The surface of the target that this binder covers is mostly helical, and it is greasy in the middle with charge around the edges. The target is ribonuclease VapC, a bacterial protein, and VapC proteins are best known as the toxin halves of toxin-antitoxin pairs. On one side of the site sat Trp12, Tyr15 and Phe16, with Pro19 just beyond. Ala28 and Leu31 lay on a neighboring helix, and Leu58, Leu59 and Leu63 on another. The charged residues included Glu32, Glu34, Glu55 and Lys61.

The target sequence was: MNKRILVDTSIWVEYFNRPESEYAQRLAEFLEMEAVCVTGIILAELLQGAKTDAEFELLRKNLKVLPLLKESEKTWEKVGKLSFELQRKGTVIPLTDCLIAVLAQENNCQVFTLHNHFTHVPQLEII

The binder was a 67-residue minibinder made of helices, and its starting sequence was: MSKSSKLAKEISDLARSLSKDDPRELAEYLKRNIEDPIEEAMIAFILIYLARNGYPNAEALIEAFLE

In the starting model, the binder's third helix did much of the work. Its Phe45 sat among Trp12, Tyr15, Phe16, Leu31, Asn62 and Leu63 of the target, and its Ile48 sat against Phe16, Glu55, Leu58 and Leu59. The first helix added Leu7, near Tyr15, Pro19, Ala24 and Ala28, and the fourth added Ile62 and Leu66, near Ala54 and Leu58. Each trial changed the best design so far, which I will call the template. Everything here, structures and outcomes alike, was computed, and only experiments could confirm it.

We began with I38R + A44T, both on the binder's third helix. Against the target, this variant was predicted to perform far worse than the template, which stayed as it was. In the template, Ile38 rested on the target's Glu34, while Ala44 sat against Leu58 and Asn62. The double variant could not be placed with confidence, so there were no new contacts to read. An arginine near Glu34 might have looked attractive on charge alone, so the contacts left this drop unexplained, and the pair could not tell us which mutation was responsible.

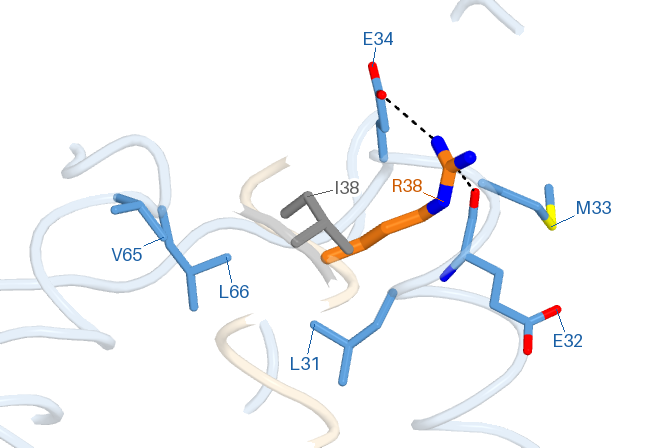
Close-up of I38R, with the old side chain in gray, the new one in orange and target residues including Glu32, Glu34 and Val65 in blue. Only one of the repeated predictions is pictured each time, with dashes for its possible hydrogen bonds; the text counts only contacts that most of the models share.

The next trial was I48R, also on the third helix. The short version: likely much worse binding, so the template stood. Ile48 had been nestled against the target's Phe16, Leu58 and Leu59, with Glu55 alongside. Once again the variant had no trustworthy placement. A likely reason is that a long, charged side chain suited this greasy patch poorly, even with the opposite charge of Glu55 nearby.

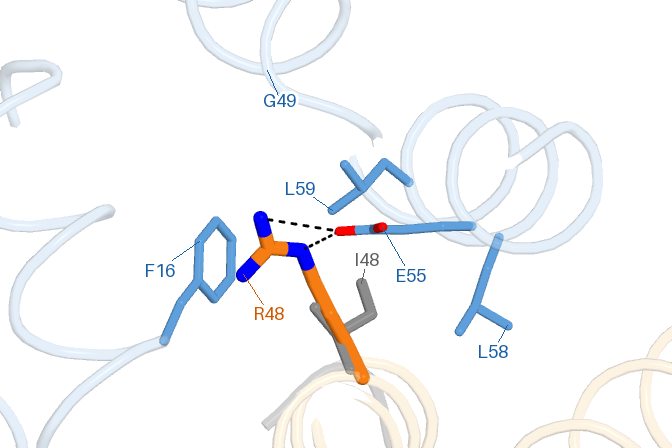
Close-up of I48R, with the target's Phe16, Gly49, Glu55, Leu58 and Leu59.

Then came F65L, on the fourth helix near the end of the chain. For this binder, the mutation was predicted to help binding, and it went into the template. Phe65 had rested on the target's Leu58, whereas Leu65 made no lasting contact with the target at all. Elsewhere, the binder's Phe45 picked up Leu59, while its Asp36 came close to Glu34, a pairing of like charges. The new Phe45 contact may have helped, but losing one contact at the mutated position hardly accounts for a gain.

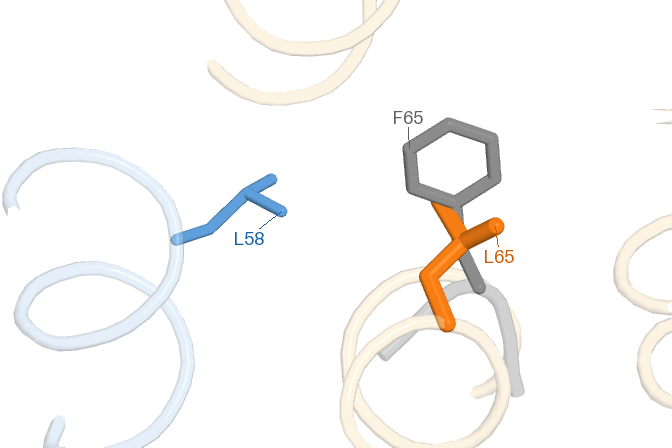
Close-up of F65L, with the target's Leu58.

E35K followed, in the loop just before the third helix. This form of the binder was predicted to grip the target about as tightly as the template, so it was not carried forward. Glu35 had no steady contact with the target, and neither did Lys35. Even a full reversal of charge probably mattered little because the side chain was out of reach.

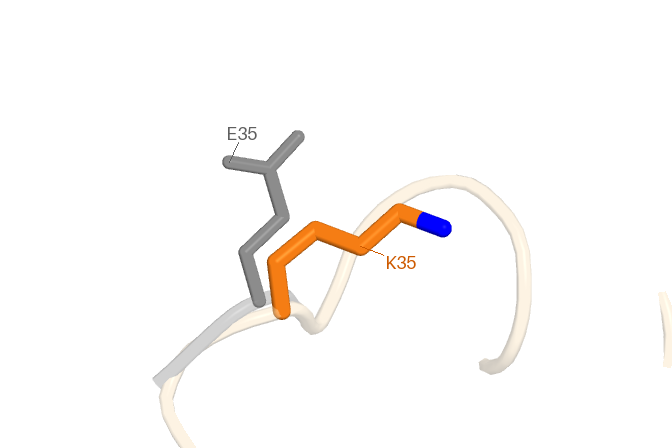
Close-up of E35K, with no target residue near enough to be drawn.

We returned to position 38 with I38H alone. Against the target, this variant was predicted to perform on par with the template, which was kept. His38 held on to Glu34, as Ile38 had, and added Val65. Around it, the binder's Ala41 gained Val65 while Pro37 lost it. The local contacts were largely reshuffled, which fits a level result.

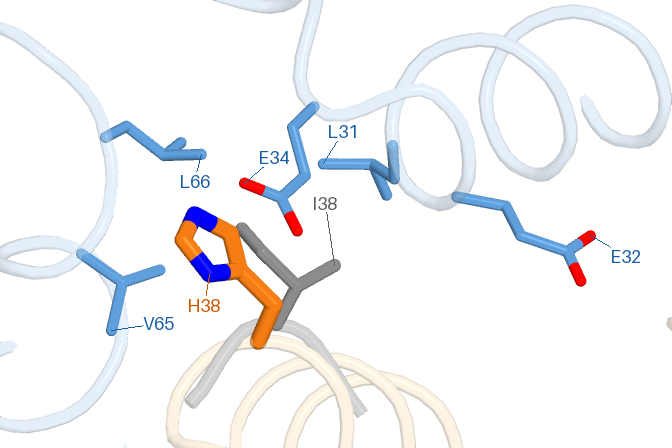
Close-up of I38H, with target residues including Leu31, Glu34 and Val65.

E10K + I62L paired a change on the first helix with one on the fourth. The short version: likely worse binding, and the template did not move. Glu10 had sat near the target's Glu32, like charge facing like, and Lys10 turned that into a salt bridge. Leu62 kept Ala54 and Leu58, as Ile62 had, and added Glu55. On paper both changes looked reasonable. The one visible loss was that the binder's Ile48 no longer touched Leu58, which may have contributed. Nothing here separated the two mutations.

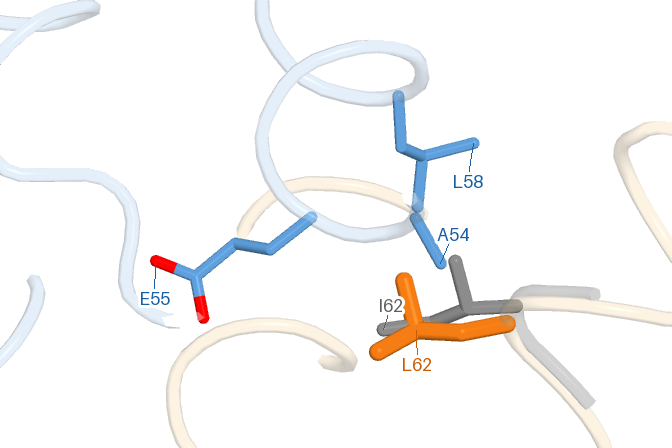
Close-up of I62L, with the target's Ala54, Glu55 and Leu58.

I38H + Y49I placed two changes on the third helix. For this binder, the pair was predicted to help binding, and both mutations joined the template. His38 now formed a hydrogen bond to the backbone of the target's Leu31 while staying against Glu34. Tyr49 had touched only Pro19, but Ile49 reached Tyr15 and Phe16 as well. The binder's Arg52 also gained Phe16 and a hydrogen bond to Asn17. A greasy isoleucine plausibly suited that aromatic neighborhood. Since I38H had been neutral alone on this same template, Y49I seemed to matter, either by itself or together with His38.

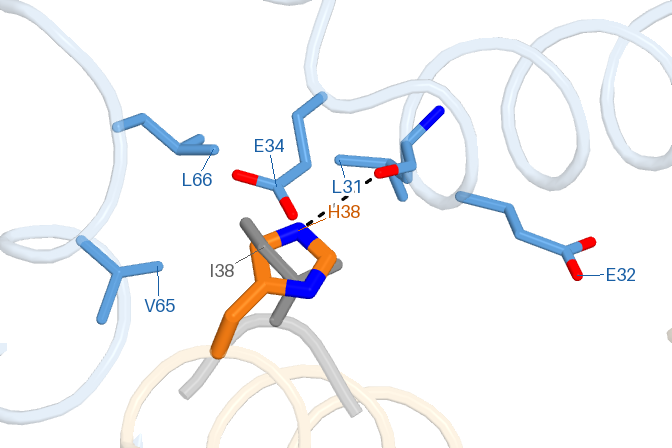
Close-up of I38H in the I38H + Y49I variant, with target residues including Leu31, Glu34 and Val65.

Next was A8K + N53Q, on the first and third helices. This form of the binder was predicted to grip the target about as tightly as before, and the template stayed put. Position 8 had no steady contact either way. Asn53 had made a hydrogen bond to the backbone of Phe16, and Gln53 swapped that for a faint brush with Asn17 and Pro19. If nothing else compensated, that hydrogen bond was probably not worth much in the prediction.

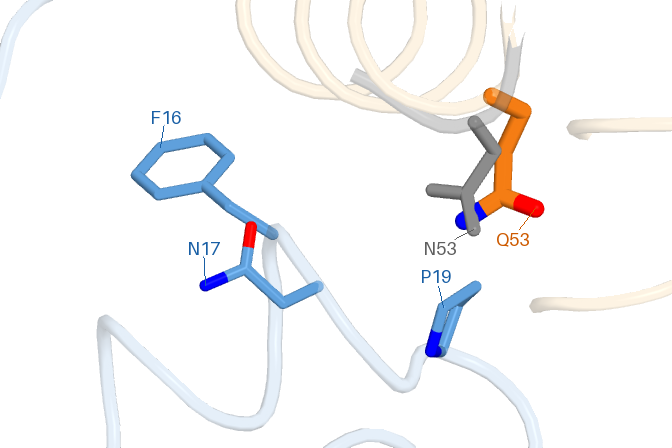
Close-up of N53Q, with the target's Phe16, Asn17 and Pro19.

K6L took us to the start of the first helix. Against the target, the variant was predicted to perform on par with the template, which remained in place. Lys6 had both rested against Glu32 and formed a salt bridge with it. Leu6 kept the contact but, having no charge, lost the salt bridge. The greasy part of the contact may have made up for the lost charge pairing.

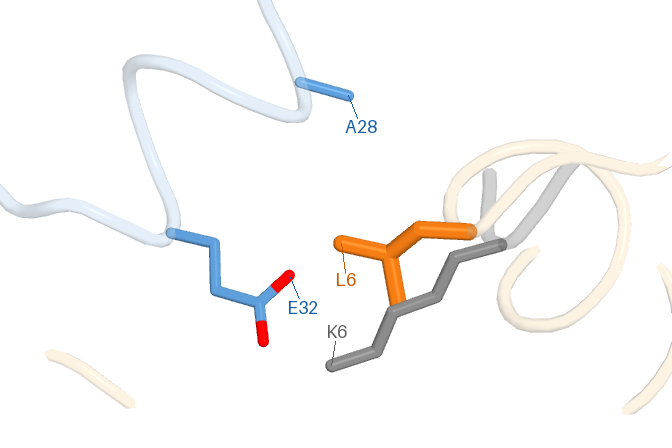
Close-up of K6L, with the target's Ala28 and Glu32.

K6L + N57K kept that same change and added one in the loop before the fourth helix. The short version: likely little or no change, and no new template. Leu6 again held Glu32 without the salt bridge. Position 57 lacked a steady target contact both before and after, so an added positive charge there probably had little to act on.

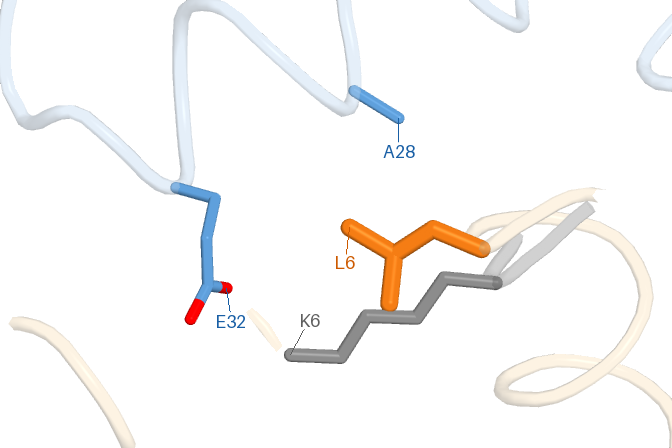
Close-up of K6L in the K6L + N57K variant, with the target's Ala28 and Glu32.

A8K + D13G changed two positions on the first helix. For this binder, the pair was predicted to be roughly binding-neutral, so the template was unchanged. Lys8 made only a glancing touch on the target's Gln25, and position 13 met nothing before or after. Glycine can loosen a helix, but no such cost showed in the outcome. The simplest reading is that both side chains sat outside the working interface.

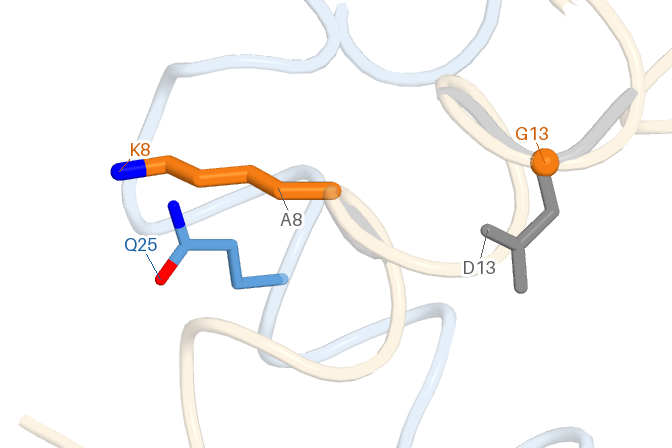
Close-up of A8K + D13G, with the target's Gln25.

K6L + A8K stayed on that helix. This form was predicted to grip the target about as tightly as the template, and it was set aside. Leu6 once more kept Glu32 and gave up the salt bridge, while Lys8 found no steady partner. The binder's Glu10 drifted close to Glu32, like charge near like, without a visible penalty. This edge of the interface appeared forgiving.

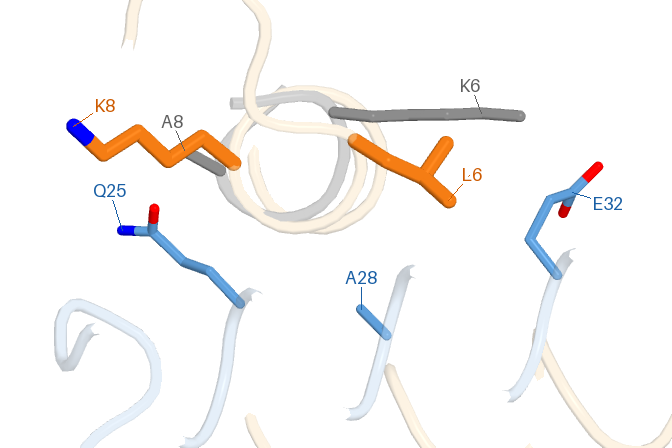
Close-up of K6L + A8K, with the target's Gln25, Ala28 and Glu32.

D36E sat in the loop leading into the third helix. Against the target, the variant was predicted to perform on par with the template, which we kept. Neither Asp36 nor Glu36 had a steady contact with the target. The charge was the same and the side chain only slightly longer, so a flat result is easy to accept.

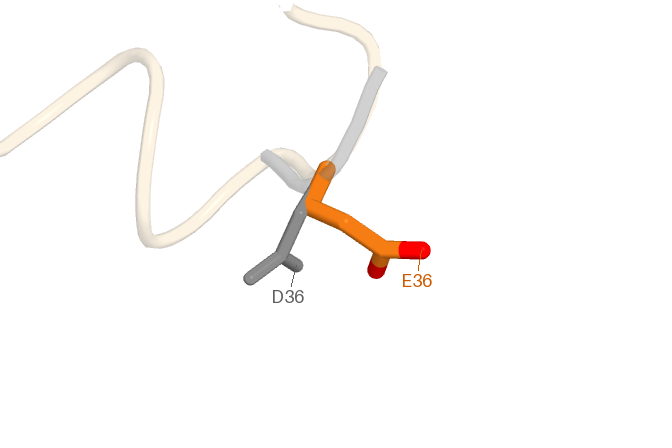
Close-up of D36E, with no target residue near enough to be drawn.

A41L + F45H went to the middle of the third helix. The short version: likely much worse binding, and the template held. Leu41 kept Val65 but traded Asn62 for Leu66. His45 kept Trp12, Tyr15 and Phe16, and gained a hydrogen bond to Tyr15, but lost Leu31, Asn62 and Leu63. The binder's His38 also lost its hydrogen bond to the backbone of Leu31. A smaller, more polar ring probably filled the greasy pocket less well than phenylalanine, though the larger Leu41 may have shared the blame.

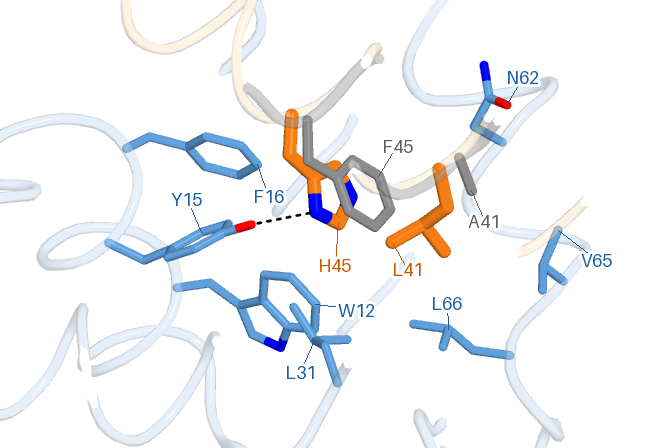
Close-up of A41L + F45H, with target residues including Trp12, Tyr15, Phe16, Leu31 and Asn62.

E40D + A44T stayed on the same helix. For this binder, the pair was predicted to hinder binding, and the template was left alone. Glu40 had formed a salt bridge with the target's Lys61, and the shorter Asp40 managed only a slight touch on Asn62. Thr44 kept Ala44's contacts with Leu58 and Asn62. The lost salt bridge is the likelier explanation, but a poor fit for the bulkier threonine could not be ruled out.

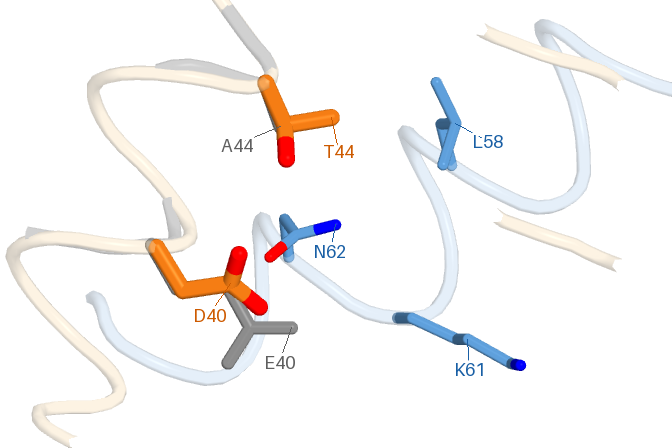
Close-up of E40D + A44T, with the target's Leu58, Lys61 and Asn62.

I49E revisited position 49. This form of the binder was predicted to grip the target far less tightly, so the template stayed. Glu49 still touched Phe16 and Pro19 but lost Tyr15, and the binder's Lys6 came away from Glu32. A negative charge was probably a poor match for a spot where isoleucine had sat among greasy and aromatic neighbors.

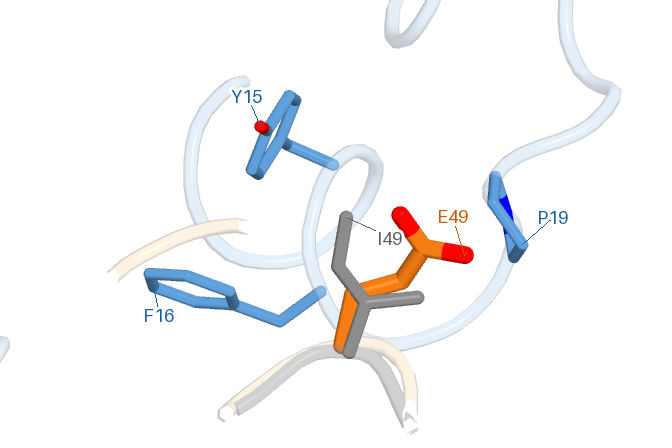
Close-up of I49E, with the target's Tyr15, Phe16 and Pro19.

That was the end of the trials. The overall best was the template carrying F65L, I38H and Y49I, predicted to be far better than the starting design, with a confidently modelled interface. Its sequence was: MSKSSKLAKEISDLARSLSKDDPRELAEYLKRNIEDPHEEAMIAFILIILARNGYPNAEALIEALLE

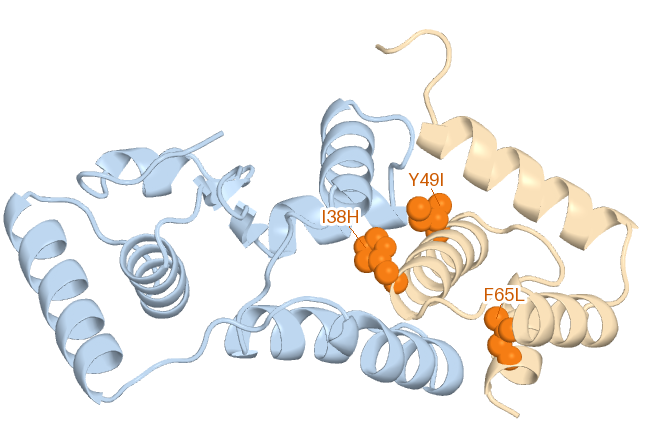
The whole final complex, with the target in pale blue, the binder in pale orange and the side chains that differ from the start as orange spheres.

So what did this target want from a binder? The predictions favored a third helix with a greasy face. Position 48 wanted an uncharged, greasy side chain such as isoleucine against Phe16, Leu58 and Leu59, and arginine there was costly. Position 49 favored isoleucine beside Tyr15, Phe16 and Pro19, and glutamate there was costly too. Position 45 appeared to want the full bulk of phenylalanine, although histidine was tried only alongside A41L. Leu7, Ile62 and Leu66 extended the greasy contact, but of these only Ile62 was varied, and only as part of a pair.

Around that core, well-placed polar groups looked useful. Glu40 facing Lys61 seemed worth keeping at full length, with the caution that its shortening came together with A44T. Arg52, facing Glu55, was never tested. Position 38 accepted isoleucine or histidine, while arginine appeared only in a poor pair. At position 65, leucine was favored over phenylalanine, for reasons the contacts did not show.

Positions 6, 35 and 36 tolerated their single changes, and 8, 13, 53 and 57 tolerated theirs in pairs, so they offered little obvious gain. The main thing to avoid, on these predictions, was putting charge into the greasy center of the third helix.